# Shaping a nanobody against a halobacterial output domain

The target is a halobacterial output domain-containing protein from Halogeometricum: MVTSANSSSVTADADEAISLAVVEAVSVAADTPVLELPPLYDAIDPDVLDELFAGRQAAERITFRYAGHLVTVHGDRTIEILDVDEAQTCRST

The starting nanobody: EVQLVESGGGLVKPGGSLRLSCAASGFTFRLYNMAWFRQAPGKEREFVSAIRYRGGTYYVDSVKGRFTISRDNAKNSLYLQMNSLRAEDTAVYYCAATVSKSLEESEFEYWGQGTLVTVSS

Predicted structure:
Amino acid sequence: MVTSANSSSVTADADEAISLAVVEAVSVAADTPVLELPPLYDAIDPDVLDELFAGRQAAERITFRYAGHLVTVHGDRTIEILDVDEAQTCRST
Amino acid sequence: EVQLVESGGGLVKPGGSLRLSCAASGFTFRLYNMAWFRQAPGKEREFVSAIRYRGGTYYVDSVKGRFTISRDNAKNSLYLQMNSLRAEDTAVYYCAATVSKSLEESEFEYWGQGTLVTVSS
Repeated sequence: MVTSANSSSVTADADEAISLAVVEAVSVAADTPVLELPPLYDAIDPDVLDELFAGRQAAERITFRYAGHLVTVHGDRTIEILDVDEAQTCRST
Repeated sequence: EVQLVESGGGLVKPGGSLRLSCAASGFTFRLYNMAWFRQAPGKEREFVSAIRYRGGTYYVDSVKGRFTISRDNAKNSLYLQMNSLRAEDTAVYYCAATVSKSLEESEFEYWGQGTLVTVSS
């Protein structure tokens, strides 16, 4: 498995739950199995996320922090993952 | 295009009341957590109150018992009823929206332009 350590982008298929696509994209970006990631529910309600992006463009873009990454979900179901571990480590000091 | 537009600010005497409104458009309002923040001149912006999409409410200690947050999903509107106003409540009040559970200021995606509340004799 090869992933970028800085950022990655993937577009979820129209009939794929966005919440699942986010967890999978972060799993790849973090090089961490899905079962070892923090629960997505701690960052955002997966049902809300899925409803917002259920093939309708109800929201243009949302951004939230999850598993040491900044996750952006676009209205076209494109998911961008940015690694922010350096920034969070500095803030926690 | 997402918009949050605050209204209802103004000049009021200490002990008076104001009701702020925030009209939302361009996103699915009923699924968002909503909040009011305020910024007094020369100070950092601070949390005032939030209401979750399922209705749970939160208040900073200095406004508990005096301010009431509410929402009307049919009208895509957020409200802040402010009673027993004090000079220290003078600030620009901002409406903000997030889907994040943390309710931290940095997690709010959408912001209004603000409405000024002045509490003065």

The site joins a largely helical stretch of the target, Y41 to L52, with loop residue E60 and the strand around I62 to R65. At the start, the binder's CDR1 meets target V48, E51 and L52, CDR2 engages D45, and CDR3 reaches from Y41 across to R65. Numbering is sequential along each chain.

All structures and outcomes here are computed predictions, untested by experiment. Each variant makes its swaps in the template, the best binder design so far.

## CDR3 and its neighbors at the helical stretch

Problem: True or false: K101R with E109Q boosts predicted affinity.

Solution: True, predicted affinity goes up, and both swaps enter the template. Like the lysine, R101 lies against target Y41, A43 and I44, though it loses the hydrogen bond to Y41's side chain. Neutral Q109 settles against target I62, which the charged glutamate only grazes. That closer fit may help, but neither swap is tested alone.

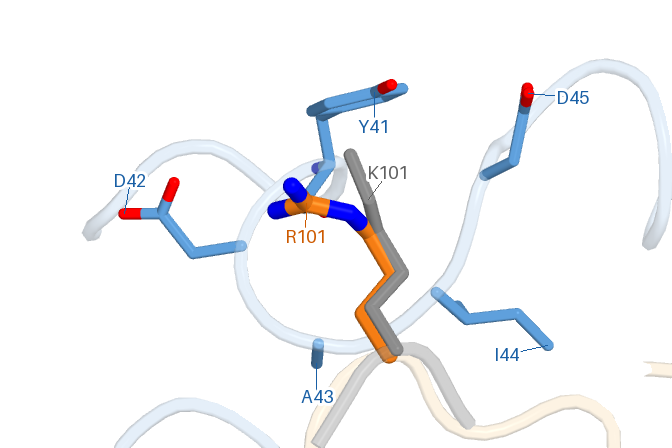
K101R beside target Y41, A43 and I44, with the old side chain gray, the new one orange and target residues blue. The close-ups each come from a single predicted structure, whose polar contacts are dashed; the discussion ignores those that don't recur across predictions.

Problem: Predict the direction in which R101I shifts affinity.

Solution: Neither direction; expected affinity is about the same, and R101 stays. Isoleucine gives up target Y41, and binder F27 leaves target E60. Packing against target A43 and I44 survives, as does the backbone-to-backbone hydrogen bond with A43, suggesting that positive charge is optional here.

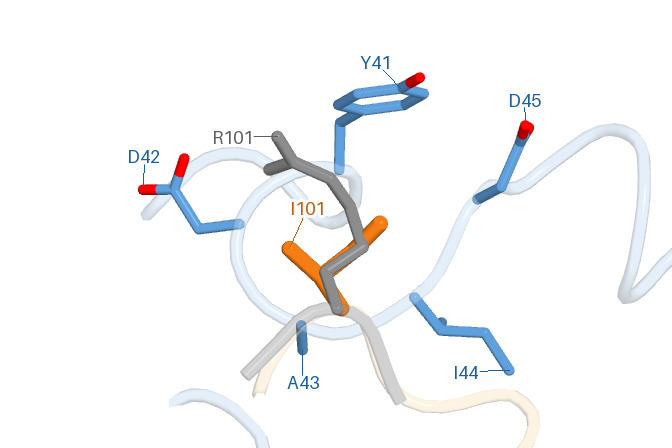
R101I beside target Y41, A43 and I44.

Problem: In which direction does R54D with V99K push binding?

Solution: Sharply downward, by prediction. In the template, R54 forms a salt bridge with target D45, and V99 nestles against target I44, V48 and I62. The variant cannot be placed reliably, so its contacts are unknown. Acid facing acid, or a charge forced into a greasy patch, could each be responsible.

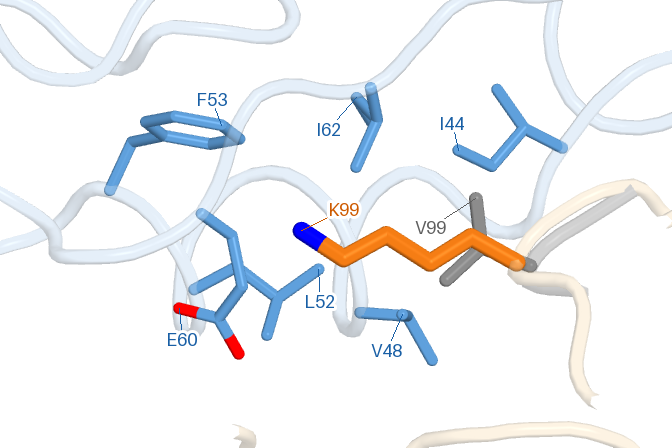
V99K, overlaid on the template's pose, near target I44, V48 and I62.

Problem: Real talk, is R30N with V99I bad news for binding?

Solution: Yes, predicted binding suffers. I99 keeps valine's partners and adds target L52, but short, neutral N30 loses the salt bridge to target E51. Binder F27's packing and T28's backbone hydrogen bond, both with target E60, also go. These CDR1 losses may outweigh the added hydrophobic contact.

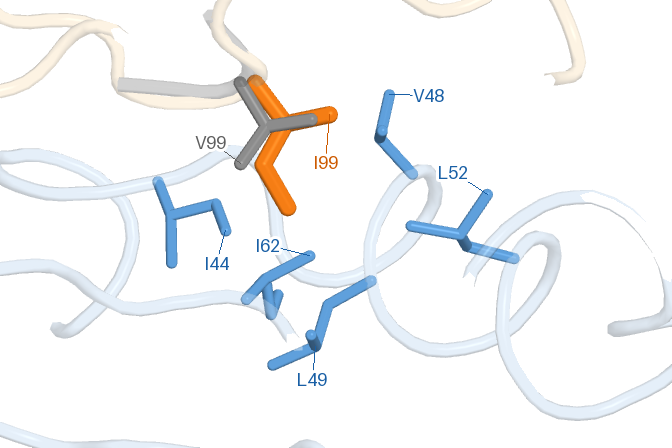
V99I among target I44, V48, L52 and I62.

## Across the site, from target D45 to the strand

Problem: Would skipping Y53T with Q109W mean missing a better binder?

Solution: No, it is predicted to bind about the same, so the template stands. In CDR2, the smaller T53 loses tyrosine's hydrogen bond to target D45 and its contact with V48. W109 trades target I62 for T63 and L70, hydrogen bonding to T63's backbone, while binder V99 parts from target V48. Gains and losses may cancel, or each may be minor.

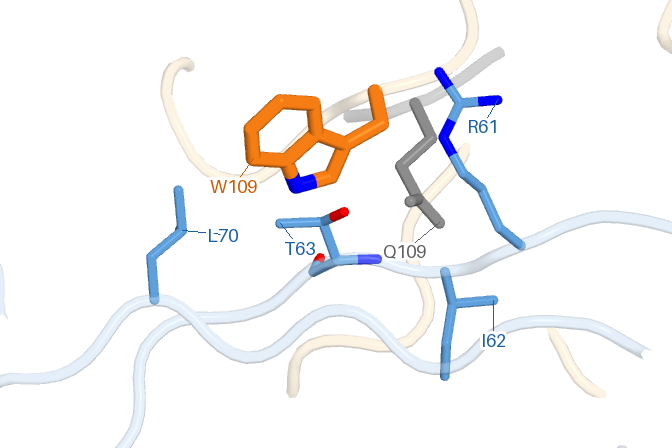
Q109W near target I62, T63 and L70.

Problem: True or false: T28S with Y32H raises modelled affinity.

Solution: False; modelled affinity goes down. T28 holds target E60 through backbone and side-chain hydrogen bonds, whereas S28 merely brushes target L52 and Q57. H32, like the tyrosine, makes only glancing contact. Binder F27, V99 and Q109 also lose packing against target E60, V48 and I62, respectively. Releasing E60 is a plausible cause, though the swaps cannot be separated.

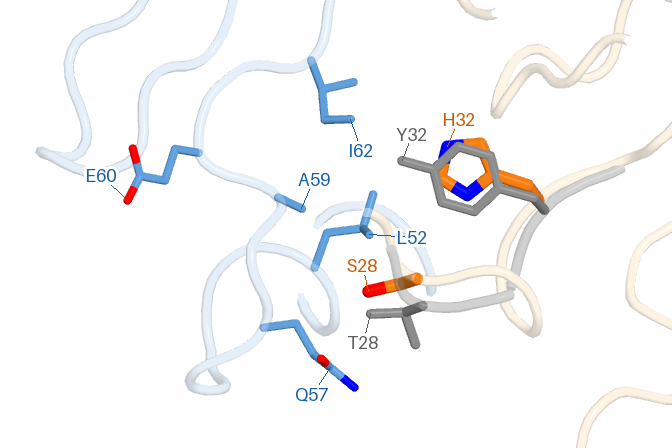
T28S and Y32H near target L52, Q57, E60 and I62.

Problem: Predict which way Y53I with R101M shifts affinity.

Solution: Neither way; computed affinity holds about level, and neither swap is kept. I53 only skims target D45 and V48, tyrosine's partners, and binder V99 slips off V48. M101 loses the hydrogen bond to target Y41's backbone but lies along Y41 to I44, keeping the backbone bond to A43. Again, packing and backbone pairing seem sufficient at 101.

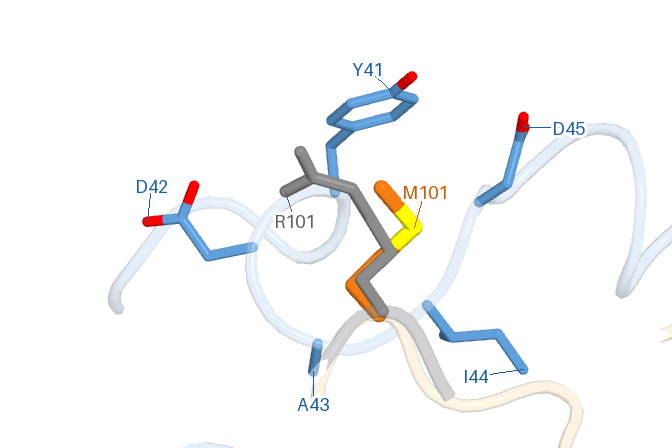
R101M alongside target Y41, D42, A43 and I44.

Problem: In which direction does F27N with Q109V push binding?

Solution: Downward, in the prediction. The F27 ring rests on target E60, while N27 scarcely reaches target Q57. V109 gives up glutamine's contact with target I62 and just grazes T63. Binder T28 exchanges its E60 hydrogen bonds for contact with target L52, and V99 loses target V48. Perhaps F27 helps position CDR1, although either swap could do the damage.

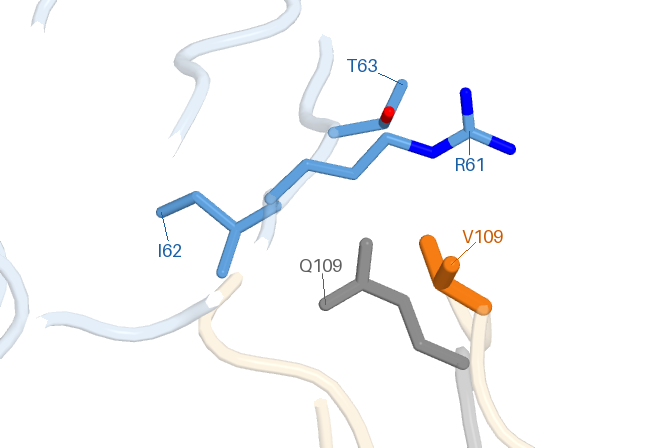
Q109V beside target R61, I62 and T63.

Problem: Is Y32H with V99Y bad news for binding?

Solution: Yes, modelled binding suffers badly. No trustworthy binding arrangement emerges to compare with Y32's light contacts and V99's fit against target I44, V48 and I62. Tyrosine may be too bulky for valine's space, but Y32H could share the blame.

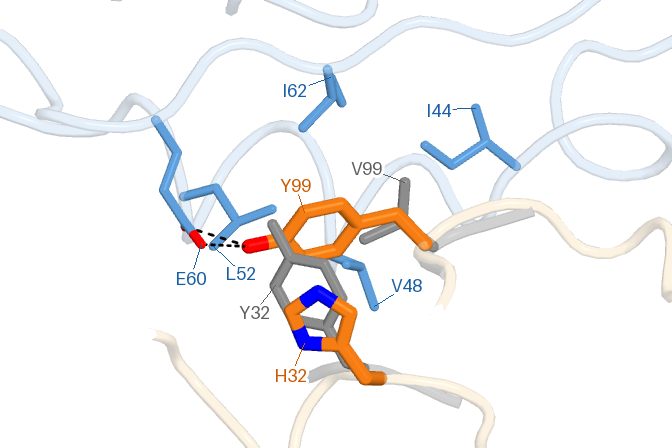
V99Y and Y32H with target I44, V48, L52, E60 and I62.

Problem: Would leaving out Q109H mean missing a better binder?

Solution: No, expected binding is about the same, and Q109 remains. Histidine moves from target I62 to T63 and hydrogen bonds to its backbone, much as tryptophan does. That polar contact may offset the lost packing. Binder V99 again lets go of target V48.

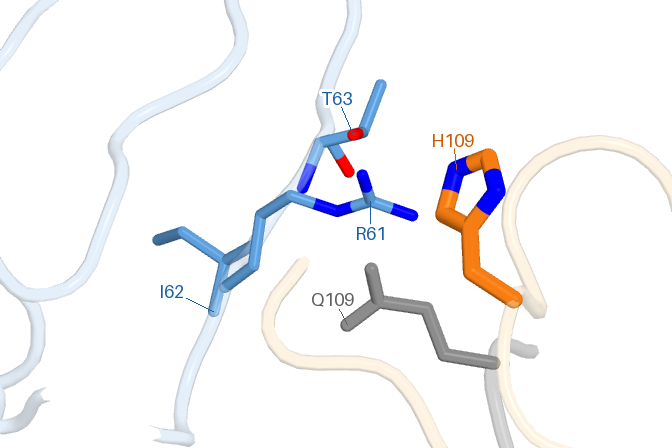
Q109H beside target R61, I62 and T63.

Problem: True or false: Y32W boosts computed affinity.

Solution: True, computed affinity goes up, and W32 joins the template. Tyrosine only brushes target L52, E60 and I62, whereas tryptophan sits against I62. Its larger ring probably closes a gap over this hydrophobic residue. Binder V99 loses target V48 here too, so that contact appears dispensable.

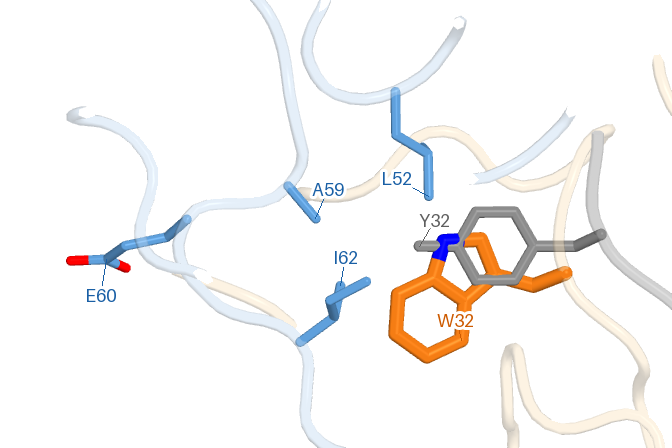
Y32W near target L52, E60 and I62.

Problem: Predict the direction in which Y53R shifts affinity.

Solution: Neither direction; predicted affinity is essentially unchanged, so Y53 stays. Arginine replaces the hydrogen bond to target D45 with a salt bridge and still leans on V48. With binder R54 already paired to D45, another positive charge may add little.

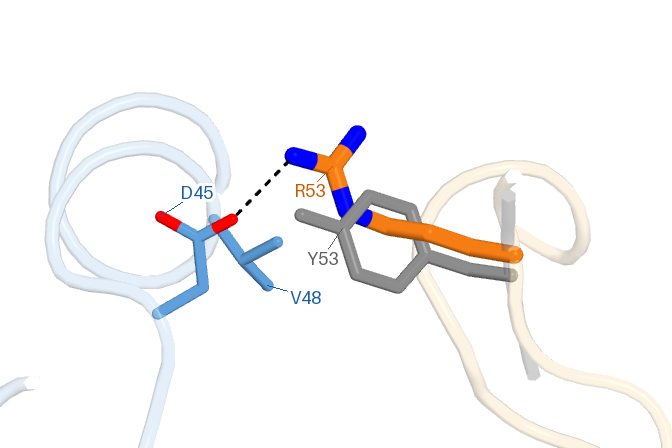
Y53R beside target D45 and V48.

## Along the strand and the E60 loop

Problem: In which direction does Q109M push binding?

Solution: Downward, as modelled. In the W32 template, Q109 hydrogen bonds to the backbone of target R61 and T63 while resting against I62. Methionine keeps the I62 contact but lacks the amide that makes those bonds. This lone swap suggests that the target backbone here favors a polar partner.

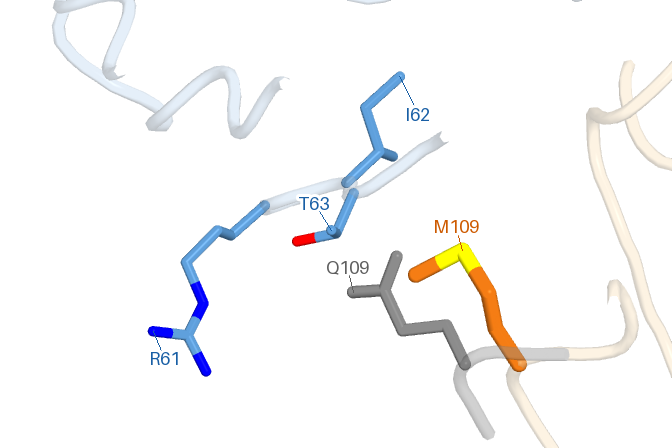
Q109M beside target R61, I62 and T63.

Problem: Real talk, is S102R with S106Y bad news for binding?

Solution: No, good news: predicted binding rises, and both swaps carry forward. S102 has no lasting contact, and S106 hardly reaches target R65. R102 now meets target A43 and hydrogen bonds to the backbones of D42 and R65. Y106 lies against R65 and bonds to it through its own backbone. Longer side chains plausibly extend CDR3's grip, though their separate shares are unknown.

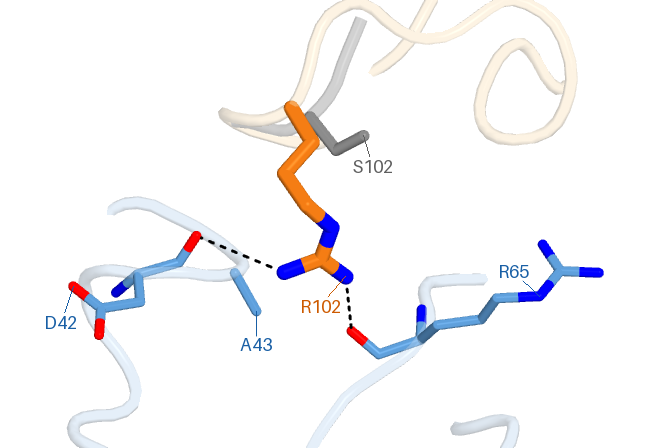
S102R near target D42, A43 and R65.

Problem: Would passing over Y110N mean missing a better binder?

Solution: Yes, it is predicted to bind better and becomes the template. N110 loses tyrosine's hydrogen bond to the backbone of target R61 and finds no stable replacement, while binder E107 gains one to the backbone of target R65. CDR3 may settle more comfortably without the ring, but the contacts alone do not explain the gain.

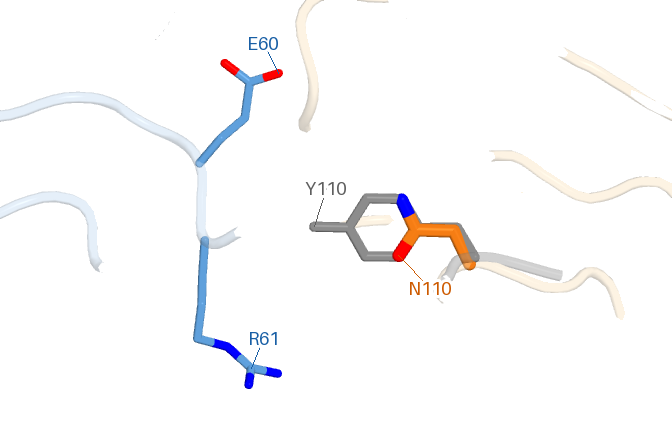
Y110N near target E60 and R61.

Problem: True or false: F27R with R102W boosts predicted affinity.

Solution: False; predicted affinity goes down. R27 leaves target E60 and only skims R56 and Q57. W102 bonds to target D42's backbone but gives up arginine's hold on A43 and R65. Binder E1 gains a salt bridge to target R61, yet hydrogen bonds vanish from T28's backbone and W32 to target E60, and from R101 to target Y41. Loosening at either CDR could explain the drop.

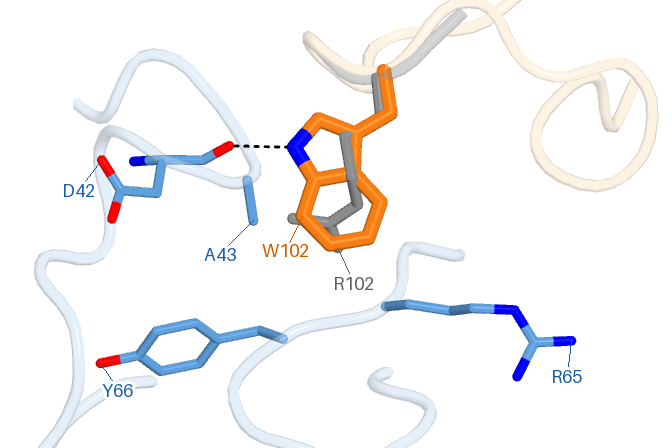
R102W near target D42, A43, R65 and Y66.

## The whole interface

The best design carries Y32W, K101R, S102R, S106Y, E109Q and Y110N. It is predicted to bind far better than the start, with a confidently modelled interface.

Its sequence: EVQLVESGGGLVKPGGSLRLSCAASGFTFRLWNMAWFRQAPGKEREFVSAIRYRGGTYYVDSVKGRFTISRDNAKNSLYLQMNSLRAEDTAVYYCAATVSRRLEEYEFQNWGQGTLVTVSS

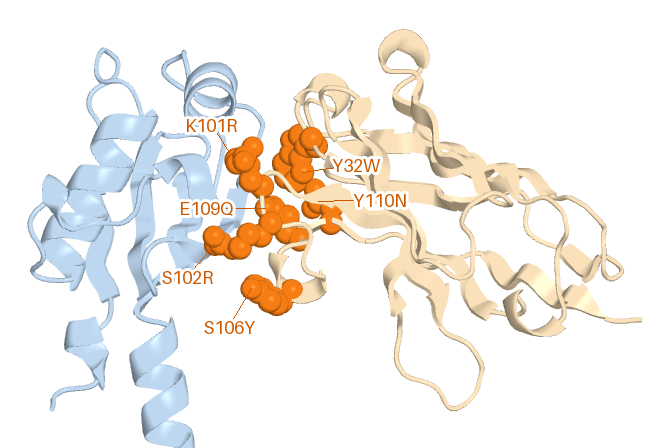
The final complex, with the target pale blue, the binder pale orange and side chains that differ from the start as orange spheres.

The predictions favor a binder that covers the target's hydrophobic patch around I44 and I62 and hydrogen bonds to the surrounding backbone. Compact V99 and the broad W32 ring supply the cover. Position 109 appears to want a hydrogen bond donor, with glutamine, histidine and tryptophan faring similarly. R102 and Y106 together extend the interface toward target R65, and asparagine is preferred to tyrosine at 110.

In CDR1, the predictions favor keeping aromatic F27 and hydrogen-bonding T28 against target E60: every variant seen to lose T28's backbone bond fares worse. Positive R30 and R54 suit target E51 and D45, though that evidence comes from paired swaps. Position 53 is forgiving, and 101 accepts arginine, isoleucine or methionine, each preserving packing and backbone pairing with target A43.

The predictions argue against nonpolar side chains at 109 and, less certainly because the swaps come in pairs, histidine at 32 and tryptophan at 102. The steepest predicted losses accompany charge or a bulky ring at 99, making those the first things to avoid.